Editing a nanobody against a Rhodobacterales nickel transporter

The surface covered by this nanobody lay across helices of a nickel transporter from Rhodobacterales, where a patch of leucine, valine and phenylalanine side chains was bordered by acidic residues. Every statement about binding here came from a prediction, with structures and outcomes alike computed rather than measured.

Target sequence: MINWAQLKQLEEDLGPGDTADVISLFLTEVEEAIQELYAIPPDDGPKIAATLHFLKGCASNLGFEAFADNCARGEKQAENGQVADVSVAVVDQIYRGSKLLLLKEFTANLSAEC

Starting nanobody: EVQLVESGGGLVQPGGSLTLSCAASGFTVSDYGMAWYRQAPGKKRELVAYIKSPSTILYMDSVKGRFTISRDNAKNSVYLQMNSLRAEDTAVYYCAKAGPGYLGLFEKSADYWGQGTLVTVSS

Co-folded model of the target and the binder:
Amino acid sequence: MINWAQLKQLEEDLGPGDTADVISLFLTEVEEAIQELYAIPPDDGPKIAATLHFLKGCASNLGFEAFADNCARGEKQAENGQVADVSVAVVDQIYRGSKLLLLKEFTANLSAEC
Amino acid sequence: EVQLVESGGGLVQPGGSLTLSCAASGFTVSDYGMAWYRQAPGKKRELVAYIKSPSTILYMDSVKGRFTISRDNAKNSVYLQMNSLRAEDTAVYYCAKAGPGYLGLFEKSADYWGQGTLVTVSS
Repeated sequence: MINWAQLKQLEEDLGPGDTADVISLFLTEVEEAIQELYAIPPDDGPKIAATLHFLKGCASNLGFEAFADNCARGEKQAENGQVADVSVAVVDQIYRGSKLLLLKEFTANLSAEC
Repeated sequence: EVQLVESGGGLVQPGGSLTLSCAASGFTVSDYGMAWYRQAPGKKRELVAYIKSPSTILYMDSVKGRFTISRDNAKNSVYLQMNSLRAEDTAVYYCAKAGPGYLGLFEKSADYWGQGTLVTVSS
């Protein structure tokens, strides 16, 4: 589920063109961080946790609630030494689902583009 | 102790240019998102430009093509080159640092701000 109220507030603050650019930058940064997450050694729990913390923040700003919840859970697992329980593939899959929903419903919910 | 010190504001004619500087101490600018915001009298503080890396730069539509954000990691500084200035660019300009684990594209996700530098564009 996308928190469209949060994205509509962003659009009210920035205008539609700028909102689209901000959303696009968040999506790019999330995708880069997921690639970094795949590359982190499994014994580097602090770096895994920090990367998931970043992803959680991006997800929250995008209104990607399911993605944010998954990142928060993974962050806590990594902090507690349970790094083996963090599935980067699941993080990636939840993100991709959230992105598809955002793009599918974008025009119906936001006024982006001139 | 984290500090951001802006400089370079002043009075300039429409069509003129200014370069704003933000000298950072207490952290490394390349580790965080850095942004310029501005606040005109009676208006909300608004994002102007953002940089996280040389490949991650964003400009608001109101300044695209006229402003350039850059950073100098050796001097631990961020810059805003402002060209083709207009009366509506008159504002106090603030340098902002994103909090740890944030991009810093929202006002509330910035954890440190400079005191601001005034830019006045007047005929």

Residues are numbered sequentially along each chain, not by an antibody scheme. In the starting model, the binder's CDR2 loop set Y50, T56 and L58 against target L25 and paired K52 with target E29. Its CDR3 loop gathered L103, L105 and F106 around target F26. From the framework, K44 and K64 formed salt bridges with target D13 and D21, while M60 and D61 met target D18. All edits were made in the binder, each time on the running best, which began as this design.

The first mutant was T56→V + G101→R. T56 had rested on target L25, and G101 had grazed target H53, F54 and G57. Predicted affinity fell steeply relative to the running best. No reliable bound arrangement emerged, so new contacts could not be read. Glycine fits spaces and backbone angles that other residues cannot, and arginine may have disturbed the loop.

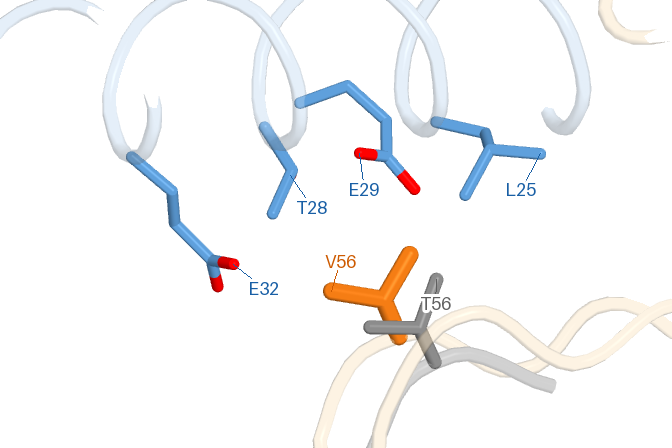
T56→V near target L25, T28, E29 and E32, with the old side chain gray, the new one orange and target residues blue. Only one of the repeated predictions is pictured each time, with dashes for its possible hydrogen bonds; the text counts only contacts that most of the models share.

Next came T56→N + L103→H, at residues that had touched target L25 and target F26, E29 and F54, respectively. Given these edits, the mutant was expected to fall far short of the running best in binding. Its placement was uncertain, but polar histidine plausibly suited the two phenylalanines less well than leucine had.

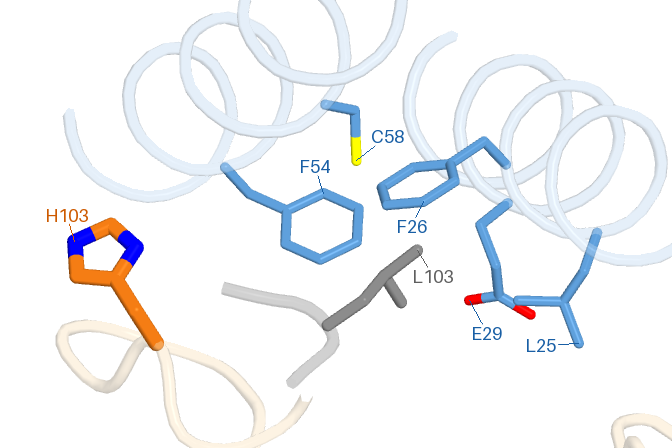
L103→H, overlaid on the earlier pose, beside target F26, E29 and F54.

T56→K + L58→V changed two neighbours of target L25, of which L58 had also reached target D21 and V22. What the pair produced was much weaker predicted binding, with no dependable pose. Valine may have been too short to cover the same ground, and adding positive charge near an acidic surface was apparently not enough.

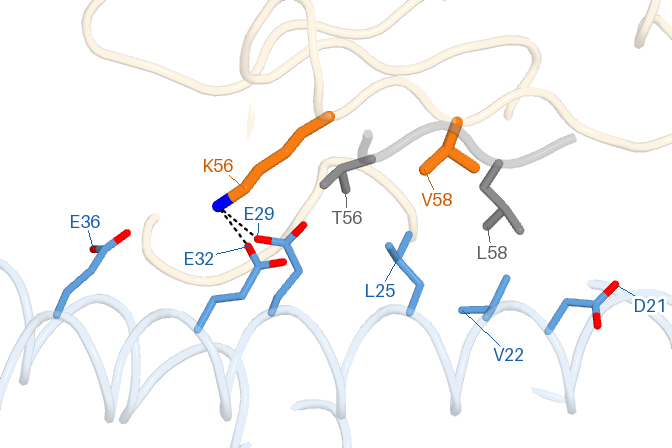
T56→K + L58→V with target D21, V22, L25 and E29.

In P100→A + F106→M, the proline had brushed target H53, while the phenylalanine had lain against target L10, F26 and N61. In this binder, the edits reduced computed binding. The contacts were unresolved, though removing proline could have made CDR3 less rigid.

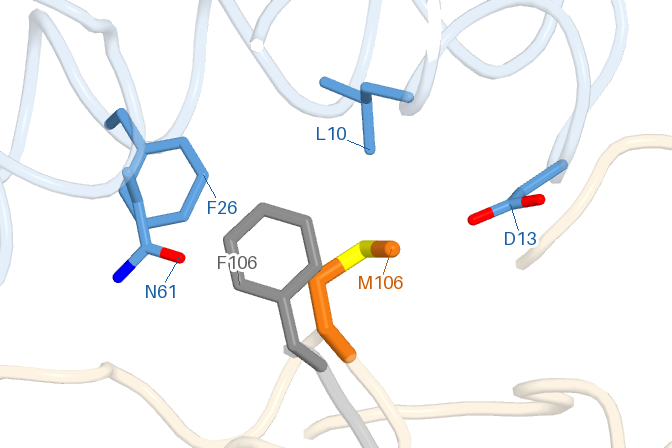
F106→M among target L10, D13, F26 and N61.

G101→Q + F106→Y enlarged the glycine beside target H53, F54 and G57 and added a hydroxyl to the ring facing target L10, F26 and N61. Once these edits were made, the binder was predicted to grip far more loosely than the running best. It could not be placed reliably. Crowding at either position was a possible cause.

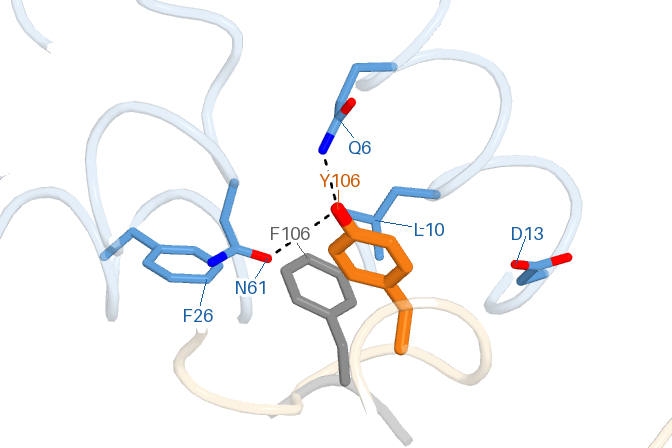
F106→Y with target Q6, L10, F26 and N61.

T56→I + L105→S altered two residues touching target L25, with L105 also meeting target F26. The binder bearing them was modelled as engaging the target less tightly than the running best. No trustworthy pose resulted, but small, polar serine would be expected to leave some of that greasy surface uncovered.

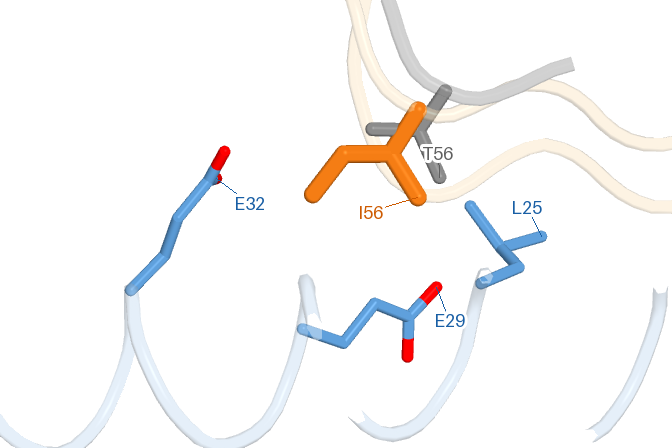
T56→I near target L25, E29 and E32.

T56→Y + I57→N replaced adjacent CDR2 residues, the first resting on target L25 and the second lacking any steady target contact. For this mutant, computed affinity dropped far below that of the running best. Its geometry remained unclear. Tyrosine might have fitted poorly, or I57 might have supported the loop from within the binder.

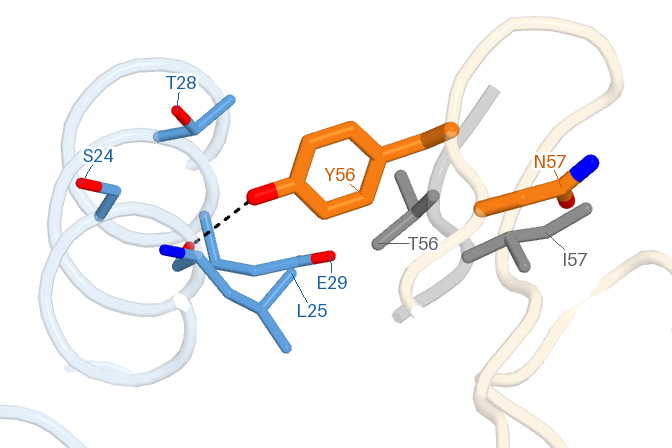
T56→Y + I57→N beside target S24, L25, T28 and E29.

L58→I + L105→Q exchanged the leucine on target D21, V22 and L25 and the one on target L25 and F26. With both edits, the mutant was expected to bind less well than the running best. No firm pose was available. Isoleucine branches closer to the backbone and glutamine brings a polar amide, so either could have spoiled the fit around target L25.

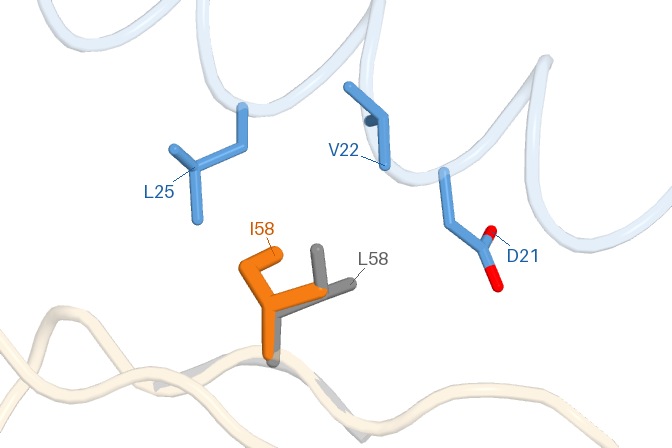
L58→I, overlaid on the earlier pose, with target D21, V22 and L25.

G101→I + L103→V changed the glycine skimming target H53, F54 and G57 and the leucine against target F26, E29 and F54. The predicted result was much weaker binding, without a settled pose. Both replacements branch next to the backbone, which may have been awkward for this stretch of loop.

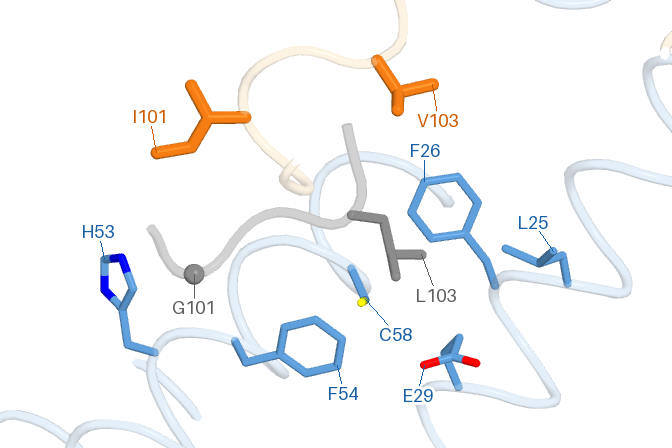
G101→I + L103→V, overlaid on the earlier pose, near target F26, H53 and F54.

In G99→A + F106→V, the glycine had made no lasting target contact, and the phenylalanine had pressed on target L10, F26 and N61. These edits greatly boosted predicted binding, and both were carried forward in the new running best. A99 still had no steady partner, and V106 only grazed target L10 and N61, so the contacts did not explain the gain. Alanine may have steadied the loop, or valine may have relieved crowding.

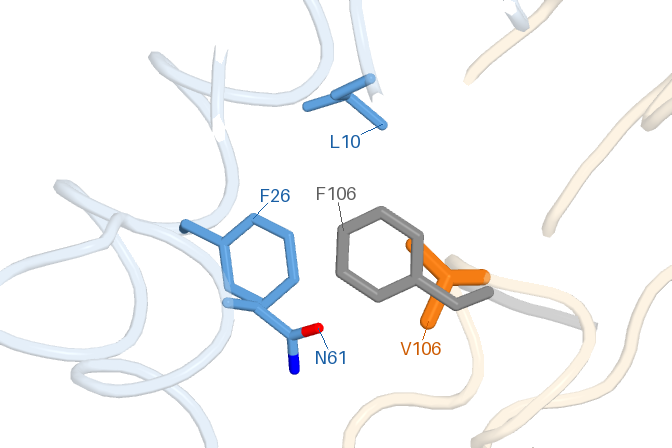
F106→V beside target L10, F26 and N61.

K52→R + G101→T changed the lysine salt-bridged to target E29 and the glycine lightly touching target H53 and F54. With these in place, the binder was expected to hold the target far more loosely than the running best. Its position was uncertain. Since arginine kept the positive charge, side-chain shape or the loss of glycine seemed the likelier explanation.

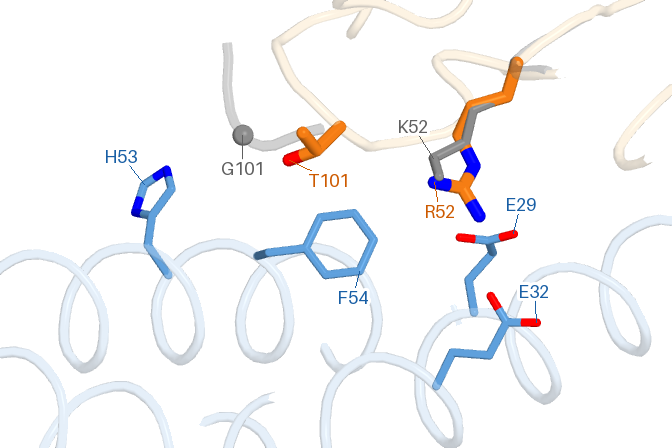
K52→R + G101→T, overlaid on the earlier pose, with target E29, E32, H53 and F54.

T56→R + V106→F replaced the threonine on target L25 and the valine brushing target L10 and N61. This binder was predicted to engage less tightly than the running best. R56 lay against target T28 and E29 and formed salt bridges with E29 and E32, while F106 regained target L10, F26 and N61. Added contacts therefore did not guarantee a better prediction. The result fitted a preference for valine at binder position 106, without isolating it.

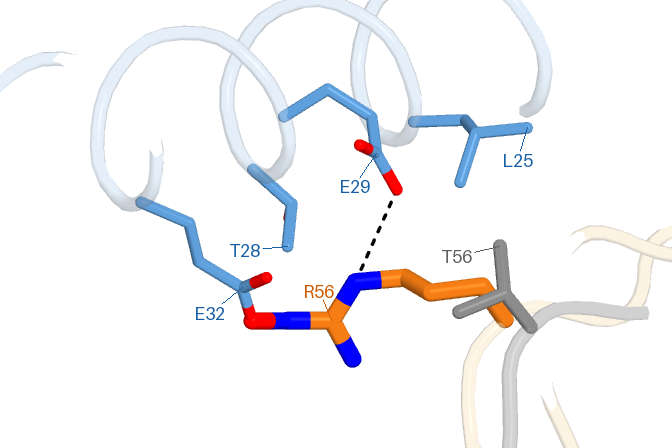
T56→R near target L25, T28, E29 and E32.

G101→I + L103→W enlarged the glycine near target H53 and F54 and the leucine now touching target F26, E29, F54 and C58. Modelled affinity fell sharply against the running best, and no credible pose emerged. A site that accommodated glycine and leucine may have lacked room for so much bulk.

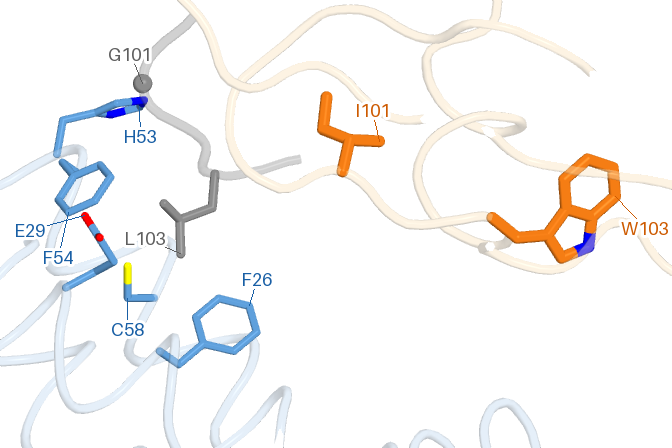
G101→I + L103→W, overlaid on the earlier pose, beside target F26, H53, F54 and C58.

In L105→K + V106→I, the leucine had covered target V22, L25 and F26, and the valine had skimmed target L10 and N61. The mutant was expected to trail the running best in binding by a wide margin. The binder shifted: K105 met target N61, and I106 had no steady contact. Binder P100 moved onto target E29 and F54, which L103 left. The backbone of binder G101 hydrogen-bonded to target N61, and T56 lost target L25. The cost of burying a charge on the hydrophobic patch plausibly drove this rearrangement.

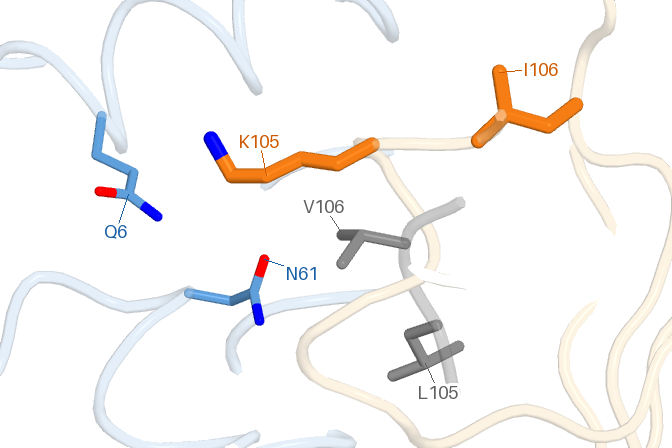
L105→K + V106→I near target Q6 and N61, with the old binder overlaid on the new pose.

Y102→T + S109→D changed a tyrosine lying on target G57 and a serine with no steady target contact. What they produced was much tighter predicted binding, and both joined A99 and V106 in the running best. T102 only brushed target F54, but D109 hydrogen-bonded to target N61. Binder K108 gained a hydrogen bond to that same asparagine, and V106 settled against target F26. An asparagine amide can both donate and accept hydrogen bonds, so it may have helped seat CDR3.

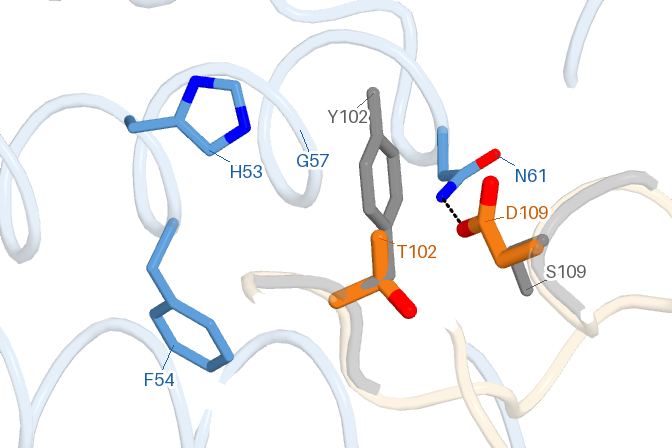
Y102→T + S109→D with target H53, F54, G57 and N61.

G101→H + L103→Y put rings in place of the glycine beside target H53 and F54 and the leucine on target F26, E29 and F54. In this binder, the pair severely reduced computed binding. No pose could be trusted, though crowding near target F54 was again a reasonable guess.

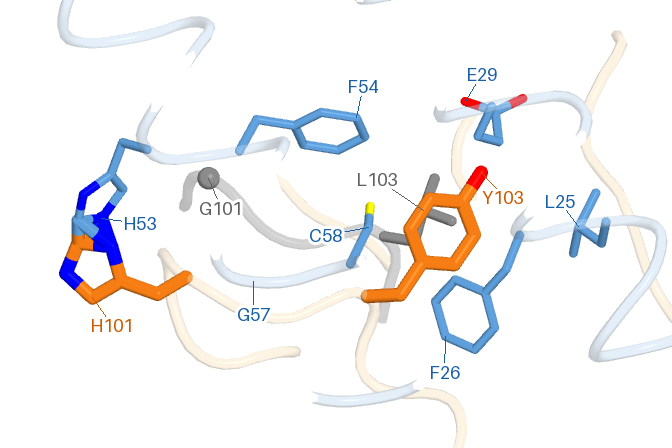
G101→H + L103→Y among target F26, E29, H53 and F54.

T56→R + L105→W replaced the threonine on target L25 and the leucine spanning target V22, L25 and F26. Once both edits were made, the predicted grip was far looser than that of the running best. The new contacts were unresolved. Tryptophan is hydrophobic too, which suggested that size and shape also mattered at binder position 105.

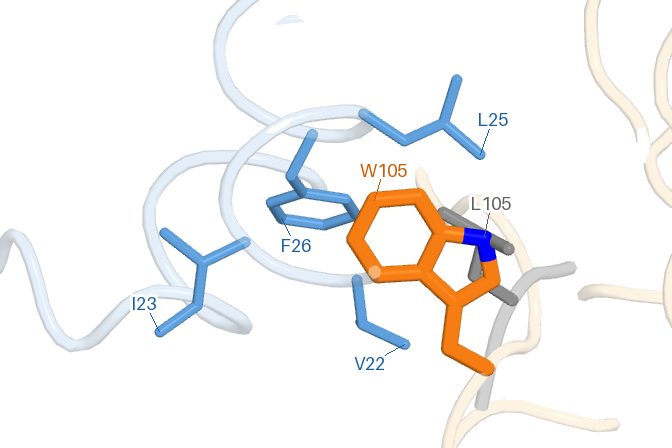
L105→W beside target V22, I23, L25 and F26.

T56→R + T102→Y changed the threonines that had rested on target L25 and grazed target F54, respectively. The binder bearing them was predicted to engage about as tightly as the running best, and neither edit was kept. R56 formed salt bridges with target E29 and E32, and Y102 leaned on target H53. Exposed salt bridges often add little, because water already solvates the charges well. The result also hinted that D109 had mattered more than T102, although the two edits here could have offset each other.

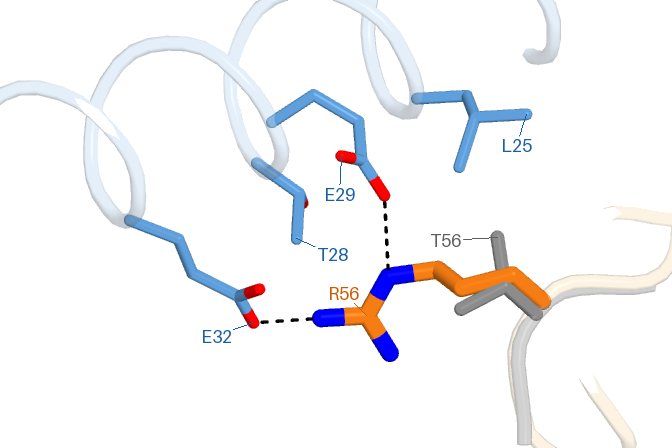
T56→R with target L25, T28, E29 and E32.

The best design overall was G99→A + Y102→T + F106→V + S109→D. It had a confidently modelled interface and was predicted to bind far better than the starting nanobody.

Final sequence: EVQLVESGGGLVQPGGSLTLSCAASGFTVSDYGMAWYRQAPGKKRELVAYIKSPSTILYMDSVKGRFTISRDNAKNSVYLQMNSLRAEDTAVYYCAKAAPGTLGLVEKDADYWGQGTLVTVSS

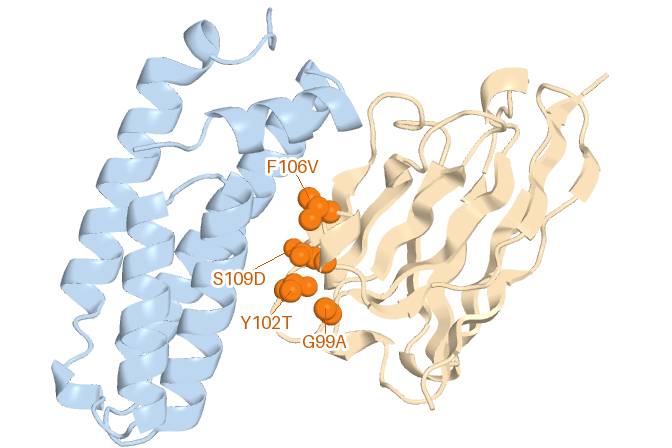
The whole final complex, with the target pale blue, the binder pale orange and side chains that differ from the start as orange spheres.

For this target, the predictions favored moderately sized hydrophobic side chains over target V22, L25, F26 and F54. Binder leucines 58, 103 and 105 carried that core, supported by Y50, T56 and a compact valine at 106. Around it, binder lysines 44, 52 and 64 paired with target D13, E29 and D21, while binder K108 and D109 offered hydrogen bonds to target N61. The favored CDR3 also had alanine at 99 and glycine at 101, with threonine or tyrosine apparently tolerated at 102.

The predictions disfavored every mutant that replaced binder G101 or one of the three leucines, whether the substitute was polar, charged, bulkier or differently branched. None of the mutants edited at binder position 56 improved on the running best, even with extra salt bridges. Because edits always came in pairs, these preferences remained inferences, but they pointed toward preserving the leucine core and the glycine beside it while adjusting fit and hydrogen bonding at the edge.